A binder for this bacterial antitoxin has to settle on a chemically mixed surface, where aromatic and aliphatic side chains from helices and loops lie among amides, acids and exposed backbone. The problem is to cover the greasy parts without leaving a polar group buried and unpaired.

The target sequence is: MRINWQNYISIDPEIHHGEPCISGTRIPVSMIVGSVADGMSFDEIIDSYPQLKKESVQAALAYAADVVRHDVFLPLAG

The starting binder, a nanobody of 113 residues, is: QVQLVESGGGLVQPGRSLRLSCAASGYTIRNRFMAWYRQAPGKQRELVASILNPSNKGYADSVKGRFTISRDNGKNTVYLQMNSLKPEDTAVYYCNVIGTEYWGQGTQVTVSS

The two are predicted to dock like this:
């Protein structure tokens, strides 16, 4: 069962111009997802960003997956 | 076809209130961050408020305490209650599904004496 990301992600217009972040932090979802894409393990990410828990990393990935599933892909067609 | 339609804008005097609505069709907004942005002439579009649920909302400092974002998932609609309006709030207000390119056409709010 996928973690419920809604409890971990927030948007504050004053933090990173409204980028989705882990709640209570200034750590953007995009940074976490990018770290995974760069080959970092969850443990390495948490070591680098001590405010994060394993659940935070899972939530960032779950949110990103949800966004991708529900977005209409327009970039190639226009 | 995804469509967002903003309404409720108008010309009002400073200190008055307006309530904006954004009705979505072709897209279910439940469980998605929804946003209101605004764009004044000659300025960049700025995020005004965001909502996931009643316990997960965010506001720009310039509107905190005056504006309230809310949603009705059953009506697939997002609202912006704008109280104590100032001339600086004059802008076109846009609704957006955050993380997507789904935008409304906007509704004009003008606050003037």
């Amino acid at each position: 069962m996928r973690i419920n990301w809604q409890n971990y992600i927030s948007i504050d217009p004053e933090i990173h111009h409204g980028e989705p972040c882990i709640s209570g932090t200034r750590i953007p979802v995009s940074m976490i997802v990018g770290s995974v894409a760069d080959g970092m393990s969850f443990d390495e990410i948490i070591d680098s960003y001590p405010q994060l828990k394993k659940e935070s990393v899972q939530a960032a990935l779950a949110y990103a997956a949800d966004v991708v599933r529900h977005d209409v892909f327009l970039p190639l067609a226009g | 076809q995804v469509q967002l339609v903003e309404s409720g804008g108008g010309l009002v005097q400073p200190g008055r209130s307006l309530r904006l609505s954004c009705a979505a069709s072709g897209y279910t907004i439940r469980n998605r961050f929804m946003a209101w942005y605004r764009q004044a002439p000659g300025k960049q579009r700025e995020l005004v408020a965001s909502i996931l649920n009643p316990s997960n909302k965010g506001y720009a400092d310039s509107v905190k305490g005056r504006f309230t974002i809310s949603r009705d998932n059953g009506k697939n609609t997002v609202y912006l209650q704008m109280n104590s309006l100032k001339p600086e709030d004059t802008a076109v207000y846009y609704c957006n599904v955050i993380g997507t390119e789904y935008w409304g056409q906007g509704t004009q709010v003008t606050v003037s004496s």

All structures and outcomes here are computed, and none has been measured. Numbering runs sequentially along each chain and follows no antibody scheme. Each variant is built on and compared with the template, meaning the best design so far.

At the outset, the binder's Phe33 in CDR1 lies against target Trp5, Ile9, Ser10, Ile11 and Tyr63, while its Asn31 hydrogen bonds to target Gln6. In CDR2, Ser50 and Asn56 bond to the target's backbone, and Leu52 covers target Trp5 and Gln6. Ile98 in CDR3 meets target Ile11, and framework residues Leu47 and Asp61 reach target Pro13 and Glu14, respectively.

The first variant is T28S/G99N. Thr28 in CDR1 has no lasting contact with the target, and Gly99 in CDR3 only grazes target Val67 and Asp71. The pair is predicted to improve binding and becomes the template. Ser28 stays out of contact, whereas Asn99 hydrogen bonds to target Tyr63 and rests against Val67. An amide suits a tyrosine hydroxyl, so Asn99 is the likelier source of the gain, although neither replacement is tested alone.

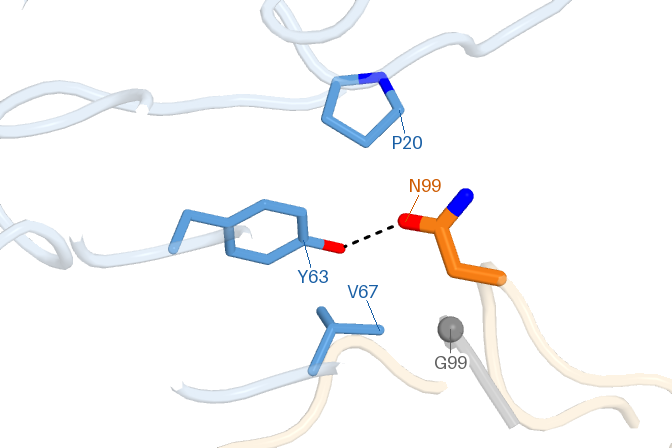
G99N is shown with target Pro20, Tyr63 and Val67, with the old side chain gray, the new one orange and the target's residues blue. These views use one predicted model apiece and draw its polar contacts as dashes; some don't hold up in repeat predictions, and the text doesn't count them.

S28R/L52T/I98L alters all three CDRs. Ser28 is clear of the target, Leu52 lies on target Trp5 and Gln6, and Ile98 touches target Ile11. Binding is predicted to be severely impaired. The variant has no reliable placement on the target, so its contacts cannot be read. Threonine may cover the tryptophan less well than leucine does, but any of the replacements could be responsible.

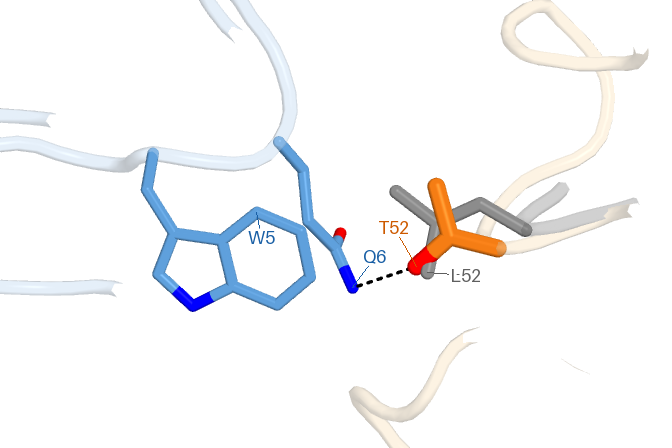
L52T is shown beside target Trp5 and Gln6.

N53Q lengthens a CDR2 amide that just brushes target Gln6. This single replacement is predicted to impair binding greatly. Gln53 makes the same marginal contact, but the binder's Asn31 loses its hydrogen bond to Gln6. The added methylene may disturb the arrangement of amides there, which suggests that a residue can matter through its neighbours.

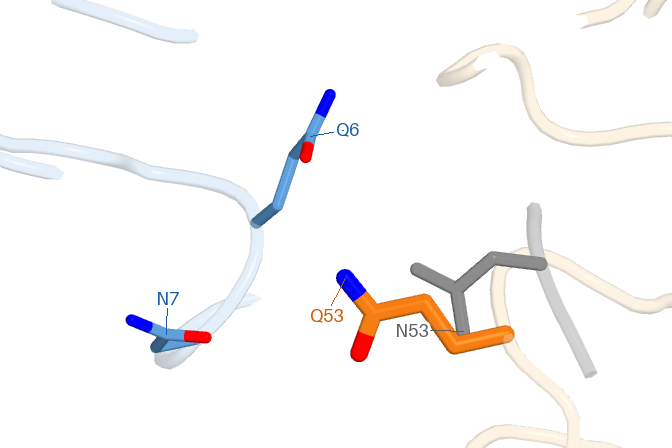
N53Q is shown with target Gln6 and Asn7.

In G26Y/S50K, the CDR1 glycine being replaced skims target Val72 and Leu74, and Ser50 both touches target Ile11 and bonds to its backbone. The prediction is a large impairment of binding, with no dependable pose. A long, charged lysine plausibly fits badly against Ile11, though a tyrosine in place of glycine could also distort CDR1.

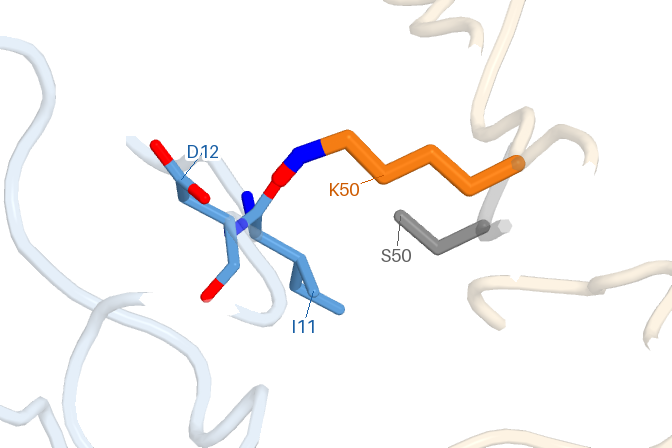
S50K is shown with target Ile11 and Asp12.

I98W puts an indole where the binder's isoleucine meets target Ile11. It is predicted to impair binding sharply. Trp98 reaches both Ile11 and Pro20 of the target, and the binder's Tyr27 gains contact with target Leu74, but Asn99 no longer bonds to target Tyr63. The ring probably takes more room than is available and displaces its neighbour, at a cost that the added nonpolar contact does not repay.

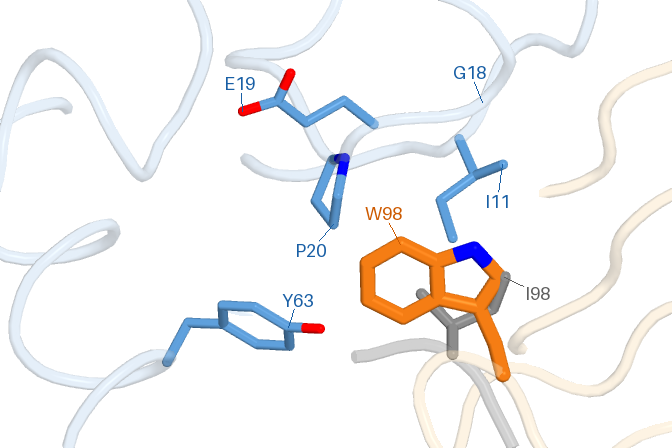
I98W is shown among target Ile11, Gly18, Glu19, Pro20 and Tyr63.

S50T/L52R/N56S concentrates on CDR2. Ser50 bonds to the backbone of target Ile11, Leu52 covers target Trp5 and Gln6, and Asn56 bonds to the backbone of target Ile9 while touching Ser10. Together these are predicted to impair binding heavily, and the complex cannot be modelled with confidence. Arginine brings charge to a position held by a hydrophobe, and serine may be too short to reach the Ile9 backbone, but their effects cannot be separated.

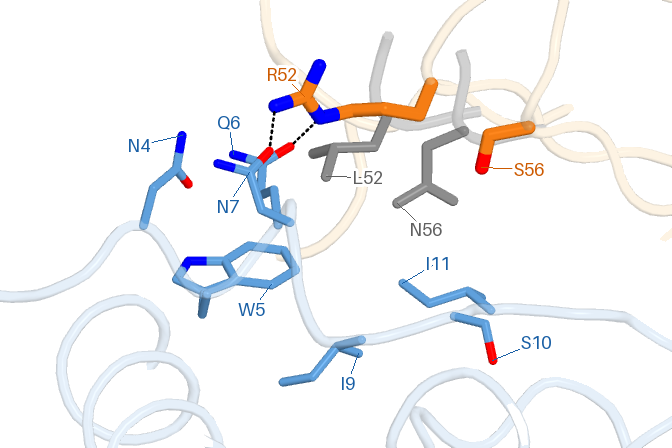
L52R and N56S are shown along the target stretch that includes Trp5, Gln6, Ile9, Ser10 and Ile11.

Y59F removes the hydroxyl from a CDR2 tyrosine at the fringe of target Asp12 and Pro13. The variant is predicted to improve binding, and Phe59 joins the template. The new ring touches those residues just as lightly, while the binder's Ser50 loses its hydrogen bond to the Ile11 backbone. The contacts do not explain the gain, but they suggest that this bond is dispensable.

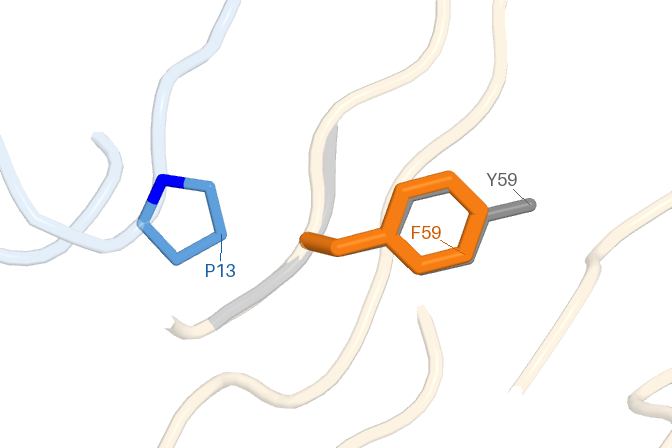
Y59F is shown near target Pro13.

S50T on its own adds a methyl group to a serine that now simply rests against target Ile11. Here the replacement is predicted to impair binding. Thr50 restores the backbone bond, and the binder's Arg32 gains a hydrogen bond to target His70. However, binder Tyr27 comes away from His70, and Asn99 loses its packing against target Tyr63. In this template, the methyl may shift the binder enough to loosen its fit on the helix.

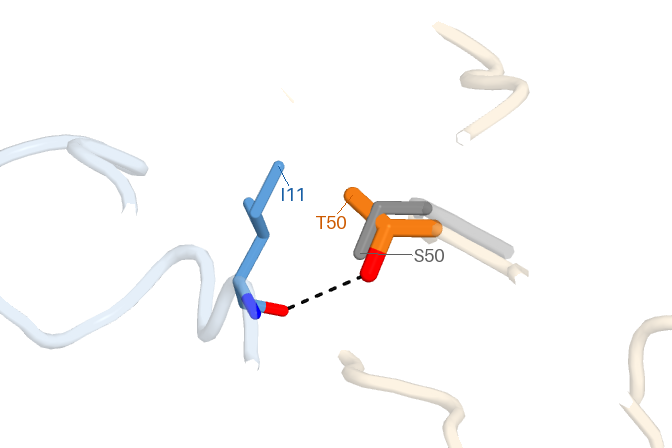
S50T is shown against target Ile11.

R30K exchanges one positive side chain for another at a CDR1 position with no persistent target contact. Predicted binding is essentially unchanged, so the template keeps Arg30. Lys30 only brushes target His70, as might be expected of a position outside the main interface.

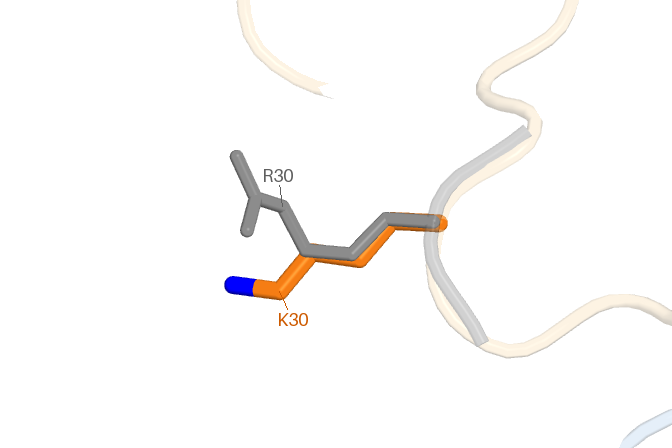
R30K is shown with no target residue close enough to be drawn.

F33Y/N99L changes two neighbours of target Tyr63. Phe33 also contacts target Trp5, Ile9, Ser10 and Ile11, while Asn99 bonds to Tyr63 and lies against both it and Val67. A steep impairment of binding is predicted, and no trustworthy pose emerges. Tyrosine may push a hydroxyl into a largely nonpolar cluster, and leucine cannot make the amide's hydrogen bond. Either could account for the loss.

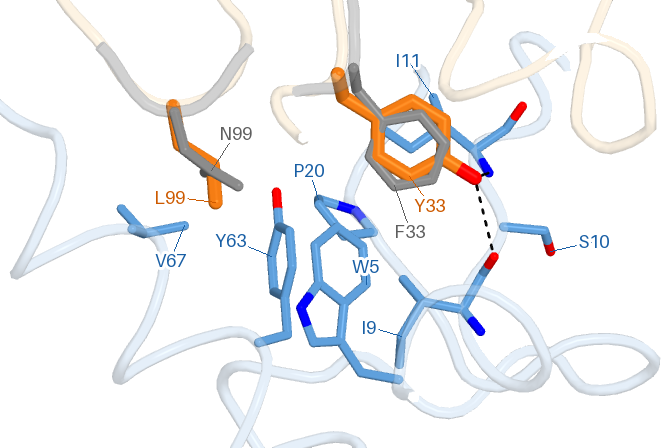
F33Y and N99L are shown with target Trp5, Ile9, Ser10, Ile11, Pro20, Tyr63 and Val67.

G58D/I98M replaces a CDR2 glycine that grazes target Ile11 and Pro13, along with the isoleucine that in this template contacts target Ile11 and Pro20. This combination is predicted to impair binding badly, leaving the binder's position uncertain. A carboxylate near nonpolar residues could be costly, as could a longer, more flexible side chain at position 98.

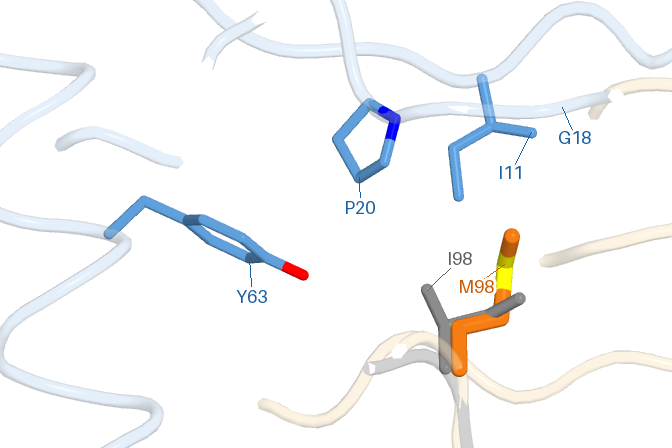
I98M is shown with target Ile11, Gly18, Pro20 and Tyr63, with the variant laid onto the earlier design's pose.

R30S/S50T/T100S combines the threonine at position 50, where serine touches target Ile11, with replacements of Arg30 and of Thr100 in CDR3, neither of which holds a contact. Predicted binding stays about level, and the template stands. Thr50 sits against Ile11, while Ser30 and Ser100 just reach target His70 and Asp71, respectively. The penalty seen with S50T alone is absent, so one or both of its companions apparently offset it.

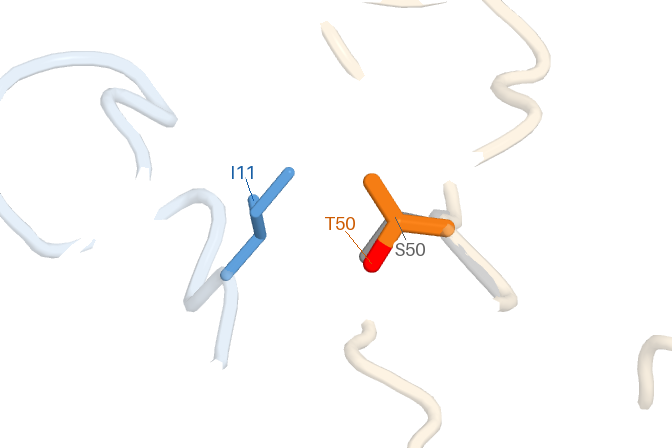
S50T is shown next to target Ile11.

I98V trims one carbon from the side chain that meets target Ile11 and Pro20. It is predicted to leave binding much as it was and is not adopted. Val98 keeps both partners, probably because it retains isoleucine's compact, beta-branched shape.

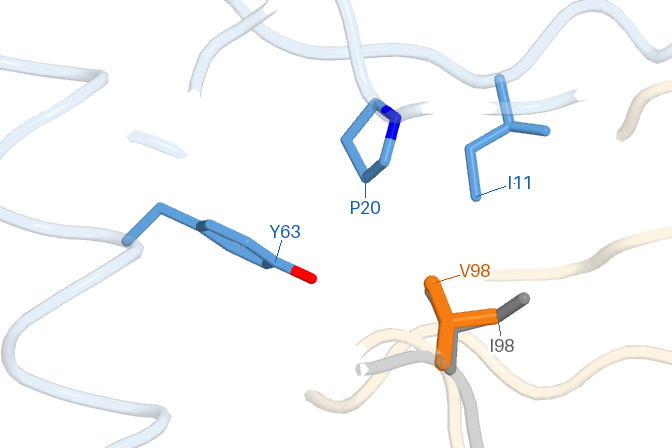
I98V is shown with target Ile11, Pro20 and Tyr63.

R30S, now alone, removes the charge and most of the length of an arginine with no regular partner on the target. No appreciable change in binding is predicted, and Arg30 again stays. Ser30 also makes no lasting contact. With arginine, lysine and serine faring alike, this position seems to contribute little.

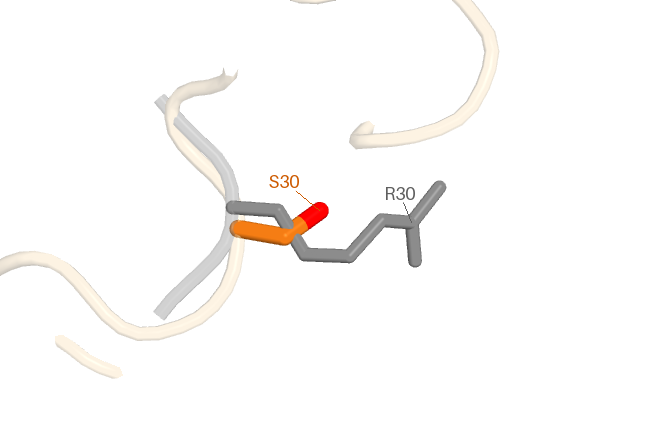
R30S is shown without target residues, since none lies near enough to be drawn.

S50T/I98V/T100S brings together replacements already seen. In the template, Ser50 touches target Ile11, Ile98 touches target Ile11 and Pro20, and Thr100 is free of the target. The three together are predicted to improve binding, and this variant becomes the template. Thr50 and Val98 both rest on Ile11, the contact with Pro20 lapses, and Ser100 grazes target Asp71. Since S50T alone is unfavourable and I98V alone is neutral, the gain appears to depend on the combination. A smaller residue at 98 may make room for a larger one at 50, although Ser100 could also contribute.

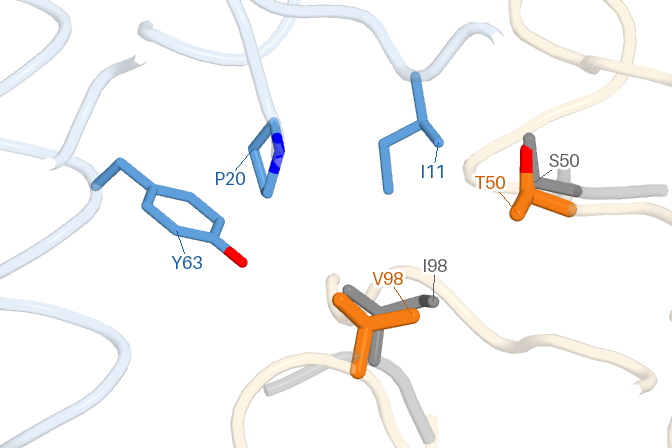
I98V and S50T are shown with target Ile11, Pro20 and Tyr63.

F33L substitutes an aliphatic side chain for the ring lying against target Trp5, Ile9, Ser10, Ile11 and Tyr63. The replacement is predicted to impair binding drastically, and no convincing pose remains. Because it is made alone, the loss can be assigned to position 33. Hydrophobicity is apparently not enough here, and leucine probably lacks the broad, flat face needed to span this cluster.

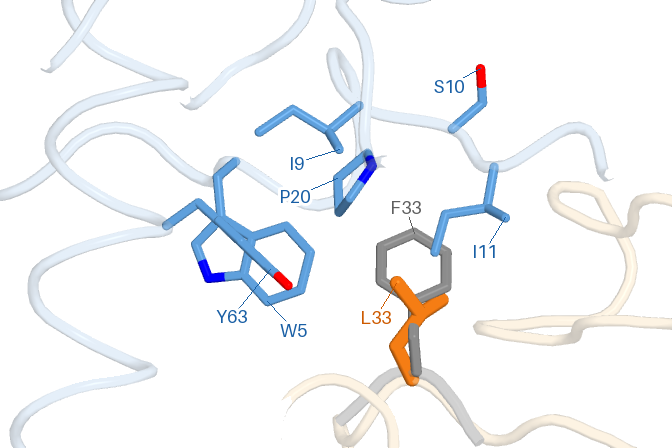
F33L is shown among target Trp5, Ile9, Ser10, Ile11, Pro20 and Tyr63.

The best design overall is T28S/S50T/Y59F/I98V/G99N/T100S, which is predicted to bind far better than the starting nanobody and has a confidently modelled interface.

Its sequence is: QVQLVESGGGLVQPGRSLRLSCAASGYSIRNRFMAWYRQAPGKQRELVATILNPSNKGFADSVKGRFTISRDNGKNTVYLQMNSLKPEDTAVYYCNVVNSEYWGQGTQVTVSS

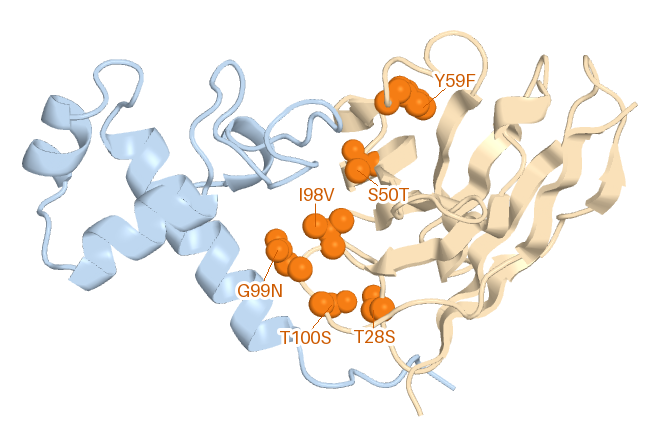
The whole final complex is shown with the target pale blue, the binder pale orange and the side chains that differ from the start as orange spheres.

For this target, the predictions favor a close-fitting nonpolar centre edged with hydrogen bonds. The clearest preference is for phenylalanine at binder position 33, against target Trp5, Ile11 and Tyr63. Target Ile11 is also best met by compact residues at 50 and 98, chosen together: threonine with valine, accompanied by Ser100, does best. Around this centre, the favored design has Asn99 bonded to target Tyr63, Asn31 to Gln6 and Asn56 to the Ile9 backbone, with Leu52 covering Trp5. The evidence for Leu52, Asn56 and Asn99 comes only from contacts and combined replacements. Binder Tyr27, Leu47 and Asp61 also contact the target but are untested, and Asp61 sits near the like charge of target Glu14.

Away from the centre, the predictions prefer asparagine at 53 and phenylalanine at 59, and are indifferent among the residues tried at 30. They argue against leucine at 33, a bulky ring at 98 and a longer amide at 53 and, less certainly, against charged side chains at 50, 52 or 58. An extra contact or hydrogen bond is a poor guide when it comes at the expense of the fit between Asn99 and target Tyr63.